A tyrosine sits in a loop of 4-hydroxyphenylacetate 3-monooxygenase from Hyphomicrobiales, offering a binder both a ring to lean on and a hydroxyl for hydrogen bonding. Around it are helices that mix greasy and charged side chains. Here a nanobody is edited against that site by a script, each step starting from the current lead. All structures and outcomes come from computation, with nothing measured at the bench.

The target sequence: MSKHKIYLTSKSQSIVPVSSQEYRDTMSHFAGAVHIVTTDGIKGKRGVTISACCSLSDDPPTLLVCLMRCNTENKLFMENGNFCVNSLTGKHRLLADVFSGRYSSTQNERFAAAEWGVLQTGAPSLSNALASFDCNLICYHEHATHYILIGEVVAIKRNQEKDSLIYFNRNYHTLSLPL

The starting nanobody: QVQLQESGGGLVQAGGSLRLSCAASGRISDDIVFGWYRQAPGKEREFVATIILIRFPIYADSVKGRFTISRDNAKNTVYLQMNSLKPEDTAVYYCAAFEVEDDDYNVEDAADYDYWGQGTQVTVSS

In silico complex, binder last:
Amino acid sequence: MSKHKIYLTSKSQSIVPVSSQEYRDTMSHFAGAVHIVTTDGIKGKRGVTISACCSLSDDPPTLLVCLMRCNTENKLFMENGNFCVNSLTGKHRLLADVFSGRYSSTQNERFAAAEWGVLQTGAPSLSNALASFDCNLICYHEHATHYILIGEVVAIKRNQEKDSLIYFNRNYHTLSLPL
Amino acid sequence: QVQLQESGGGLVQAGGSLRLSCAASGRISDDIVFGWYRQAPGKEREFVATIILIRFPIYADSVKGRFTISRDNAKNTVYLQMNSLKPEDTAVYYCAAFEVEDDDYNVEDAADYDYWGQGTQVTVSS
């Protein structure tokens, strides 16, 4: 749907598109888990903080992420053909800010702020993430302001952390499990 | 509650080096940001450097390439290594900290820092 034309109703009624501001304001009520998605390969290394991630299938294990096209370094994901989704904990609030581009920095400087390993594809896996999903890129689509990357999950890592970093109402929150 | 105590100030000749230390005590959360500020006589307090996480530093343009901020979590100590010192670096240097609570903070804005040390004098002679 999203990169199709706006559907019009009957001619007796004018449809005014939802404004970008109204959309962003309403989306602030859409709580989402926060991740750092990473890639590494012959074209170089990149990581970026996102909340636009969802599971697509469990057979085969498949997920998708949405990355902004205006950030030209996001092309590295398609050029490398891999990515790792690193779900964050409450201890990662500042790291999420680093990888969202809040501070002027190089990719090497950003990655130096934390400890990283690899699982299978070579994409950086955050050592203390809540969970890591290592993906081969299957395909991608370009629509409006974003790429949609479809990844087959080929390795996972799950840590014993008990909280999740959530973006809601334009702020970071920590959601902790009850004991 | 965080308490901060600076040490390592003194008199040094231009071109010299000095290392400041800031011992932090009390409750130190994972969301804490440490920074160094300085104040020369008759001037407002000026941002020098901040360290986010253990290894992500941010510097004022005037000190970039000459000063290095670092943090030793085992000792709860923040350091400022000052190289290639100039007379204009003469000031009282303050260690400062705050805990991040939301997204509207600015690590370069002294008003966002809740905890301050007493300061240590650095004098650079020509």

Numbering is sequential along each chain and follows no antibody scheme.

## Step 1: All three loops

Is the binder weaker or stronger with D30->Y, F56->I and Y105->F? It is predicted to be much weaker.

In the starting design, the binder's F56, in CDR2, nestles among target V98, Y103, S105, E109 and A113. Its Y105, in CDR3, hydrogen-bonds to target D97 and Y103, while D30, in CDR1, only grazes target K91. The variant cannot be placed reliably, so the lost ring and hydroxyl are only suspects.

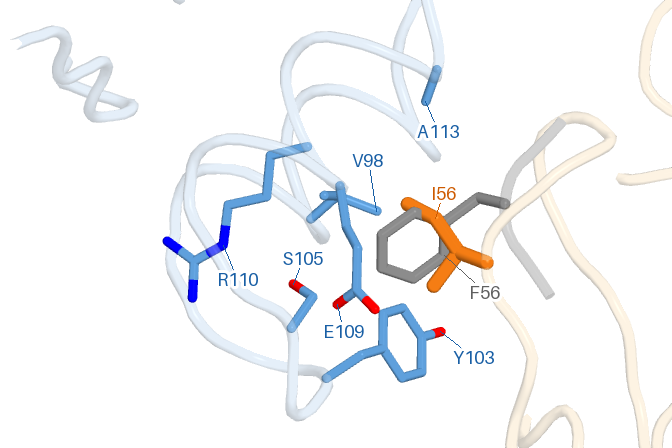
Binder F56->I among target V98, Y103 and A113, with the old side chain gray, the new one orange and the target blue. Throughout, dashed lines are the polar contacts of just the one model drawn; only those that persist from model to model count as bonds in the text.

## Step 2: Serine and methionine

Do R55->S, F56->M and V100->I make the design better, worse or a tie? Far worse, by prediction.

Binder S55 still bonds to the target backbone but loses arginine's salt bridge to target E115. Binder M56 no longer packs against target E109 and A113, and I100, in CDR3, drops a backbone hydrogen bond to target R93. Any of these losses could contribute.

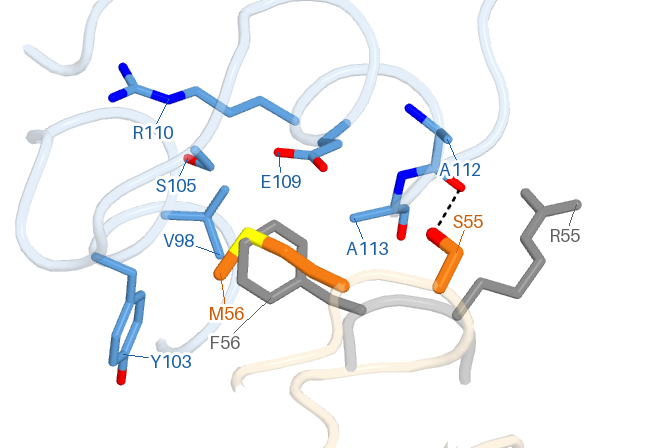
Binder F56->M and R55->S near target Y103, E109, A112 and A113.

## Step 3: Extra rings

If we make I52->F, I58->F and D103->H, do we lose affinity? No, predicted affinity is about the same, and the starting design stays.

In binder CDR2, both phenylalanines keep contact with target Y103, and F52 adds target L94 and V98. In CDR3, histidine removes a negative charge near target D97, but binder Y105 loses its hydrogen bond to target Y103. Gains and losses may cancel.

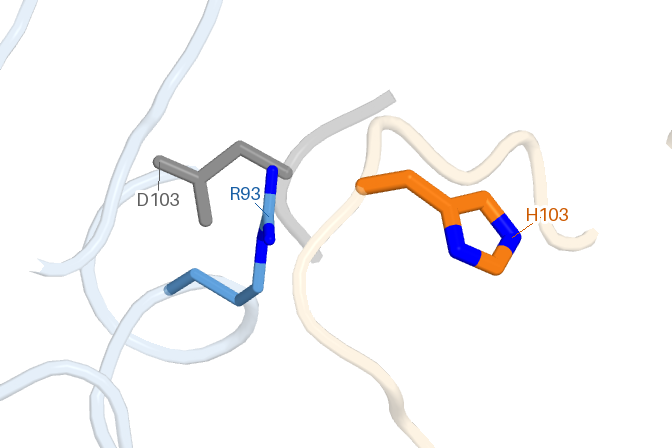
Binder D103->H beside target R93, with the old binder laid onto the new pose.

## Step 4: Branched side chains

What do L53->I, R55->T and D102->T do to binding? They impair it in the model.

Binder I53 keeps leucine's contacts with target L94 and L95, and binder position 102 remains peripheral. The clearest change is at binder T55, which loses the salt bridge to target E115 and a bond to the A114 backbone. Threonine is probably a poor stand-in because it is short and uncharged.

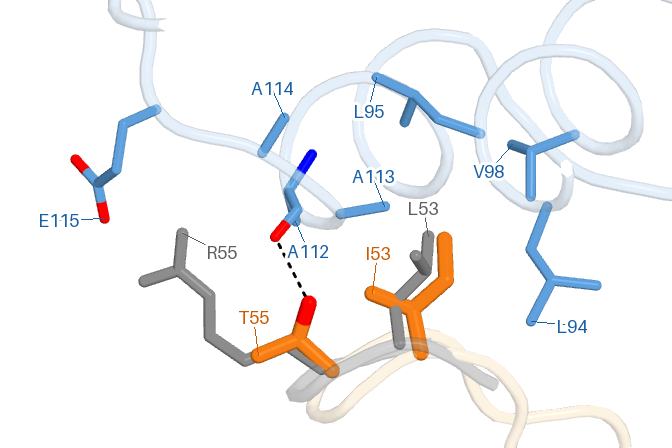
Binder L53->I and R55->T near target L94, L95, A114 and E115.

## Step 5: Lysine and tryptophans

Is it true that the variant with I52->K, L53->W and V100->W binds about as well as the current lead? No, it is predicted to bind far worse.

The original binder residues lie against target Y103, L94, L95 and R93. No dependable pose emerges for the variant. A charge and two bulky rings may simply not fit where smaller hydrophobic side chains sit.

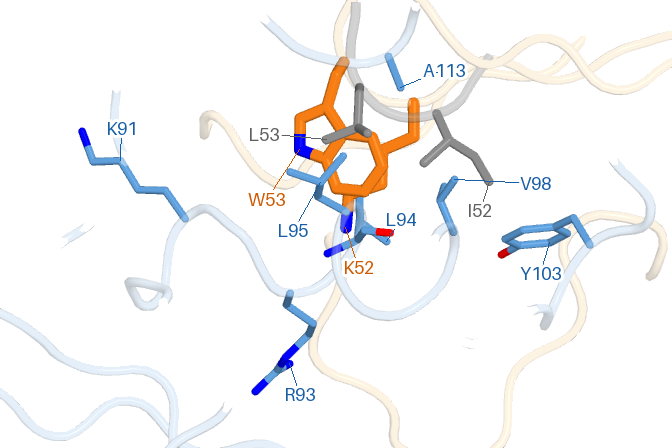
Binder L53->W and I52->K near target L94, L95 and Y103, with the variant laid onto the earlier pose.

## Step 6: Acids for aromatics

Do F56->E, E101->Q and Y105->E tighten or loosen the modelled complex? They loosen it greatly, leaving the pose uncertain.

Binder E101 holds target R93 through its backbone, which glutamine could also do. The new glutamates look more troublesome, since they replace rings with negative charges near target E109 and D97, both acids themselves.

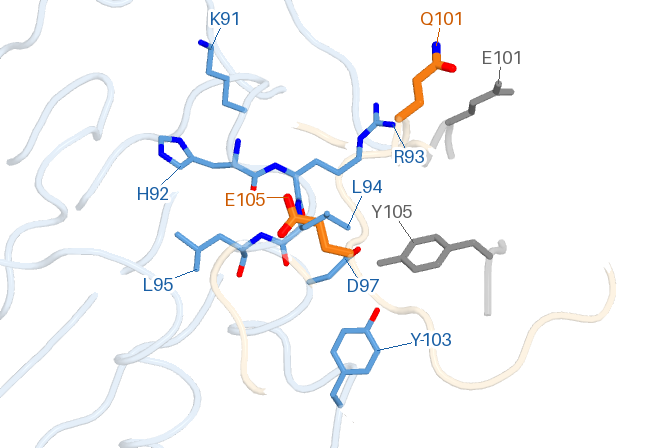
Binder Y105->E and E101->Q near target R93, D97 and Y103, with the variant laid onto the earlier pose.

## Step 7: Hydrophobic swaps

Is binding weaker or stronger with F56->I, D103->F and V107->L? Much weaker, the model says.

Binder F56 again loses its ring, and a new one replaces D103, which lies against target N171 and Y172. Binder V107 only brushes target Y103. Without a trustworthy pose, the contacts cannot apportion blame.

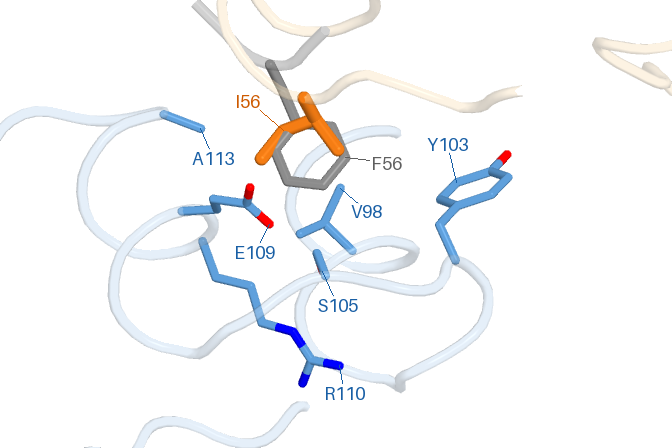
Binder F56->I among target V98, Y103, E109 and A113.

## Step 8: Trading away acids

Would you tag the variant with D31->N, I54->L and E101->T as better, worse or a tie? It is predicted to be better, and all three edits carry forward into the current lead.

Binder D31 hardly meets the target, whereas N31 hydrogen-bonds to the backbone of target G90 and rests on R93. The backbone bond from binder position 101 moves from target R93 to N171. Target R93 instead gains a backbone bond from binder D102 and a salt bridge with binder D103. Binder L54 makes no lasting contact, so the fuller grip on that arginine is a plausible explanation.

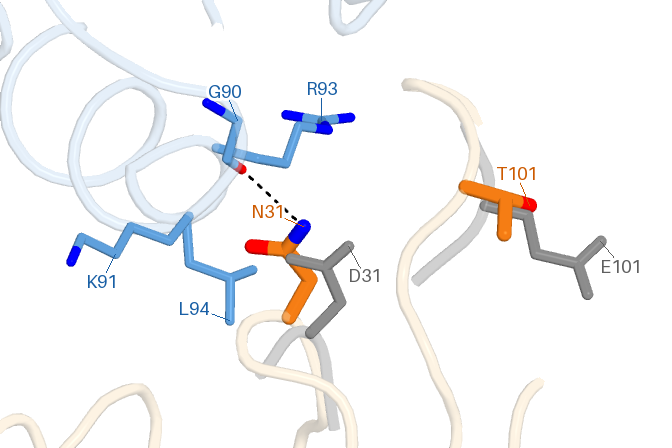
Binder D31->N and E101->T near target G90, K91, R93 and L94.

## Step 9: Isoleucine and two hydroxyls

Do V33->I, R55->T and D102->S cost us affinity? Yes, predicted affinity falls sharply.

Binder I33, in CDR1, still touches target L94, and binder S102 keeps the backbone bond to target R93. Binder T55, however, only skims target A112 and A113, without arginine's hydrogen bonds or salt bridge. That is the likeliest cause.

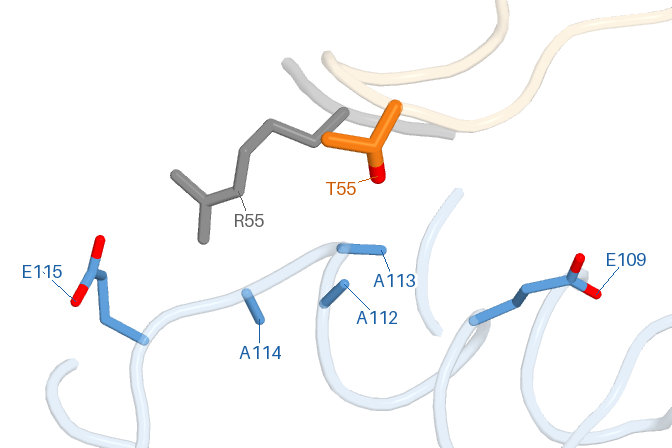
Binder R55->T beside target A112, A113, A114 and E115.

## Step 10: Valines in CDR2

How do L53->V, F56->V and D102->T affect binding? They severely impair it in the model.

The valines shorten the binder's leucine against target L94 and L95 and remove the ring spanning target V98 to A113. Too little hydrophobic surface may remain, though there is no reliable pose to check.

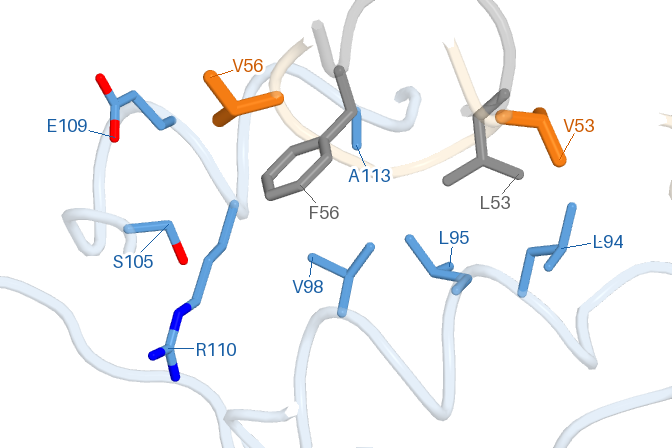
Binder F56->V and L53->V near target L94, V98 and A113, with the variant laid onto the earlier pose.

## Step 11: Beside the interface

True or false: do L53->V, P57->T and F98->L leave binding about equal? False. Predicted binding improves, and this variant becomes the current lead.

Binder position 53 leaves target L94 and L95 for A113. Binder L54, idle until now, settles onto target A113, A114 and E115, although binder R55 loses a hydrogen bond to the backbone of target A112. Binder positions 57 and 98 have no steady contact before or after, so they may act through loop shape. No single edit can take the credit.

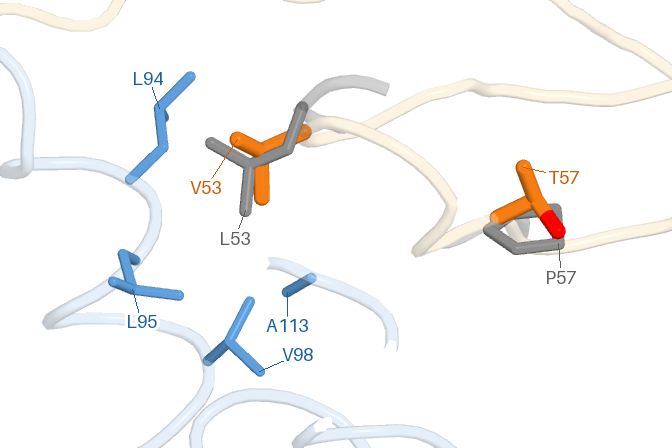
Binder L53->V and P57->T with target L94, L95, V98 and A113.

## Step 12: Smaller side chains

Is the modelled complex tighter or looser with I52->V, F56->V and Y105->G? Far looser.

All three original binder residues touch target Y103, and binder Y105 also bonds to target D97 and R102. The variant has no convincing pose, perhaps because so little remains to cradle the target's tyrosine.

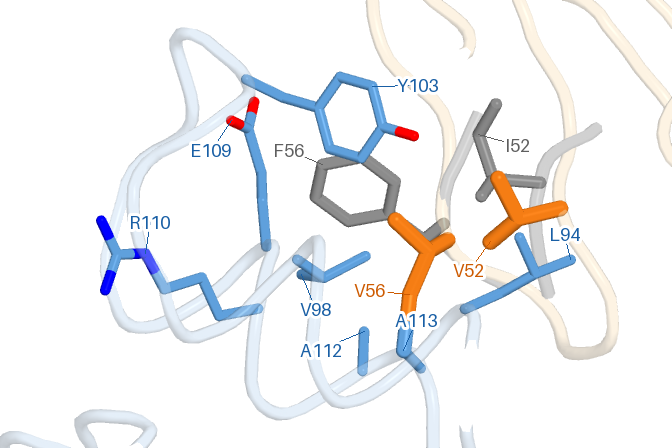
Binder F56->V and I52->V near target L94, V98 and Y103.

## Step 13: Charges in CDR3

Do V100->E, D102->Y and D103->E give a weaker or stronger binder? A much weaker one, by prediction.

Binder E100 gives up valine's packing on target R93 and L94. Binder Y102 loses the backbone bond to that arginine, and E103, though still acidic, loses the salt bridge to it. Letting go of target R93 probably matters.

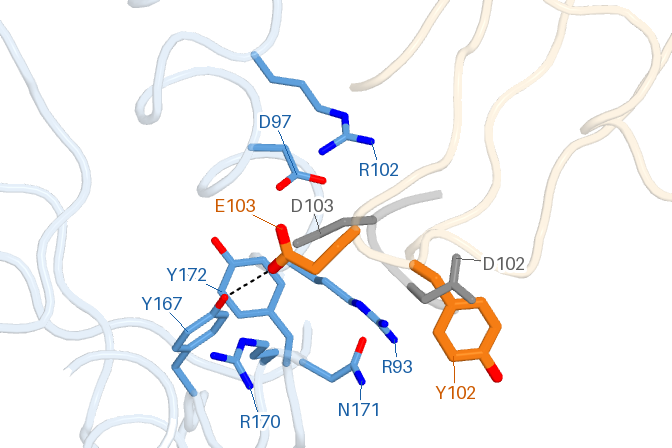
Binder D103->E and D102->Y near target R93, D97, R102 and N171.

## Step 14: Nonpolar replacements

Is the variant with V33->M, R55->V and V100->A better, worse or a tie? The prediction is far worse.

Binder M33 keeps contact with target L94, but V55 cannot form a salt bridge with target E115, and its CDR2 neighbours lose some packing. Binder A100 scarcely reaches target R93 and L94. Both CDR2 and CDR3 seem to suffer.

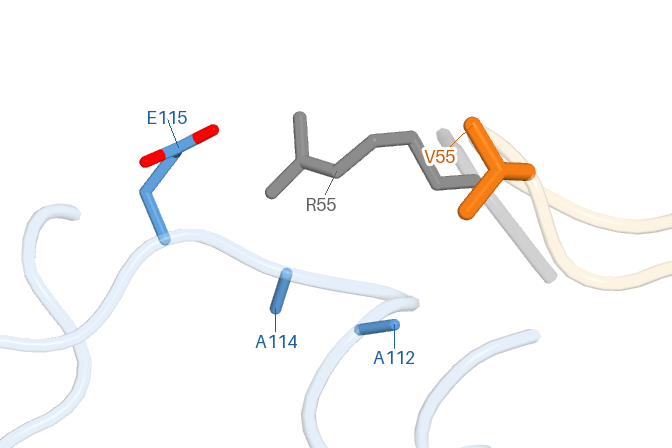
Binder R55->V beside target A112, A114 and E115.

## Step 15: Within CDR2

If we make V53->L, R55->T and F56->V, do we lose affinity? Yes, computed affinity falls.

Binder L53 regains target L94 and L95, but binder L54 lifts off target A113, A114 and E115. The salt bridge to E115 disappears, and binder V56 covers only part of the ring's footprint. New contacts from binder N31 to target R93 and L94 may soften the loss.

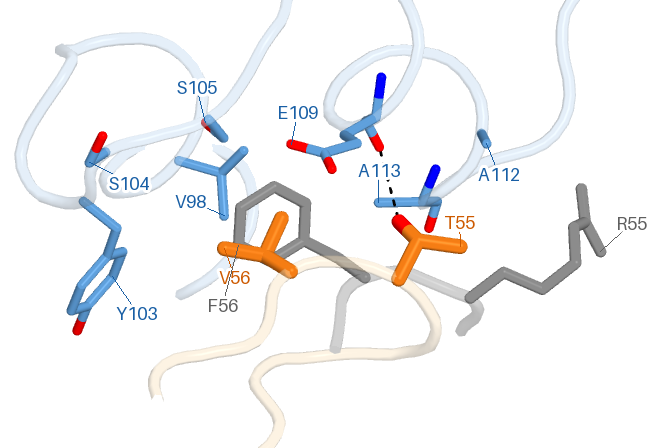
Binder F56->V and R55->T near target V98, Y103, E109 and A112.

## Step 16: Polar for polar

What happens to binding with R55->K, T101->D and Y105->H? It is predicted to weaken.

Binder D101 keeps the backbone bond to target N171. Binder K55 stays on target A112 but, despite its charge, makes no bridge to E115. Binder H105 holds target R102 and Y103 but misses D97. Reach and geometry apparently matter even between similar side chains.

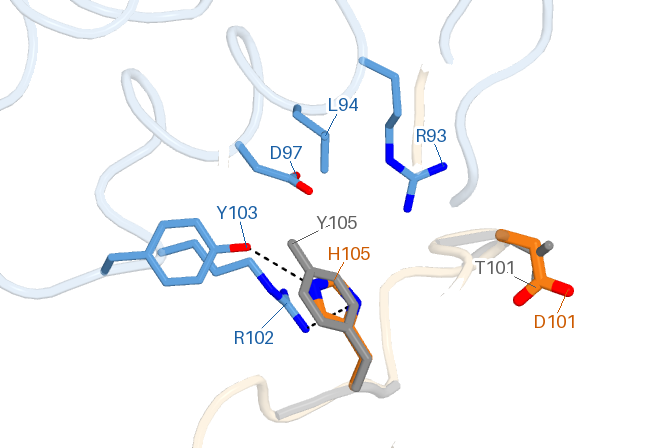
Binder Y105->H and T101->D near target R93, D97, R102 and Y103.

## Step 17: Moving a ring

Is it true that L54->Y, F56->L and V100->E leave binding about level with the current lead? No, predicted binding is far worse.

These edits change the binder's packing against target A113 to E115, around Y103, and on R93 and L94. The model cannot settle on a pose, so their separate effects are unknown.

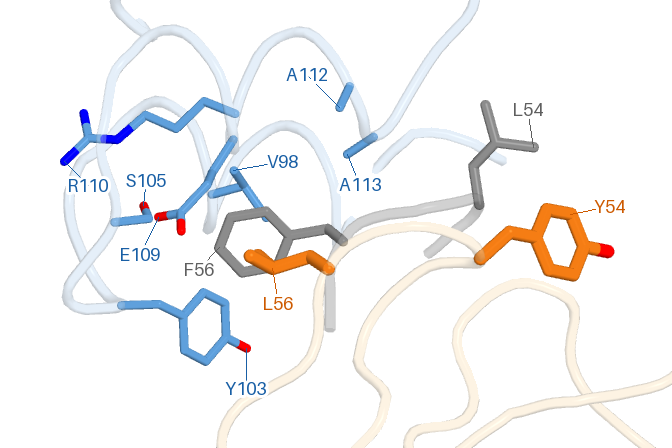
Binder F56->L and L54->Y near target V98, Y103, A112 and A113.

## What this target wants

The best design comes from step 11 and is predicted to be far better than the start. It carries D31->N, L53->V, I54->L, P57->T, F98->L and E101->T.

Its sequence: QVQLQESGGGLVQAGGSLRLSCAASGRISDNIVFGWYRQAPGKEREFVATIIVLRFTIYADSVKGRFTISRDNAKNTVYLQMNSLKPEDTAVYYCAALEVTDDDYNVEDAADYDYWGQGTQVTVSS

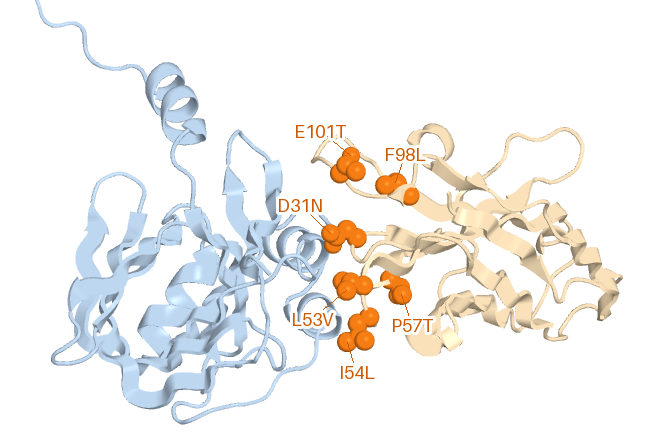
The whole final complex, with the target pale blue, the binder pale orange and side chains that differ from the start as orange spheres.

In binder CDR2, the predictions favor phenylalanine at 56, spread across the patch around target V98 and Y103, and arginine at 55, paired with target E115. Modest hydrophobic side chains at binder positions 53 and 54 cover target A113 and its neighbours.

In CDR3, they favor tyrosine at 105, bonding to target D97, R102 and Y103, and a compact valine at 100, against target R93 and L94. That arginine is further held by the binder's neutral N31, the backbone of D102 and the charge of D103.

Because edits always come in groups, these preferences are inferences. Still, every variant that replaces binder R55, F56, V100 or Y105 fares worse in the model. The predictions favor keeping those four and adjusting the residues around them, while avoiding smaller substitutes for the rings, charges on hydrophobic contacts and the loss of either salt bridge.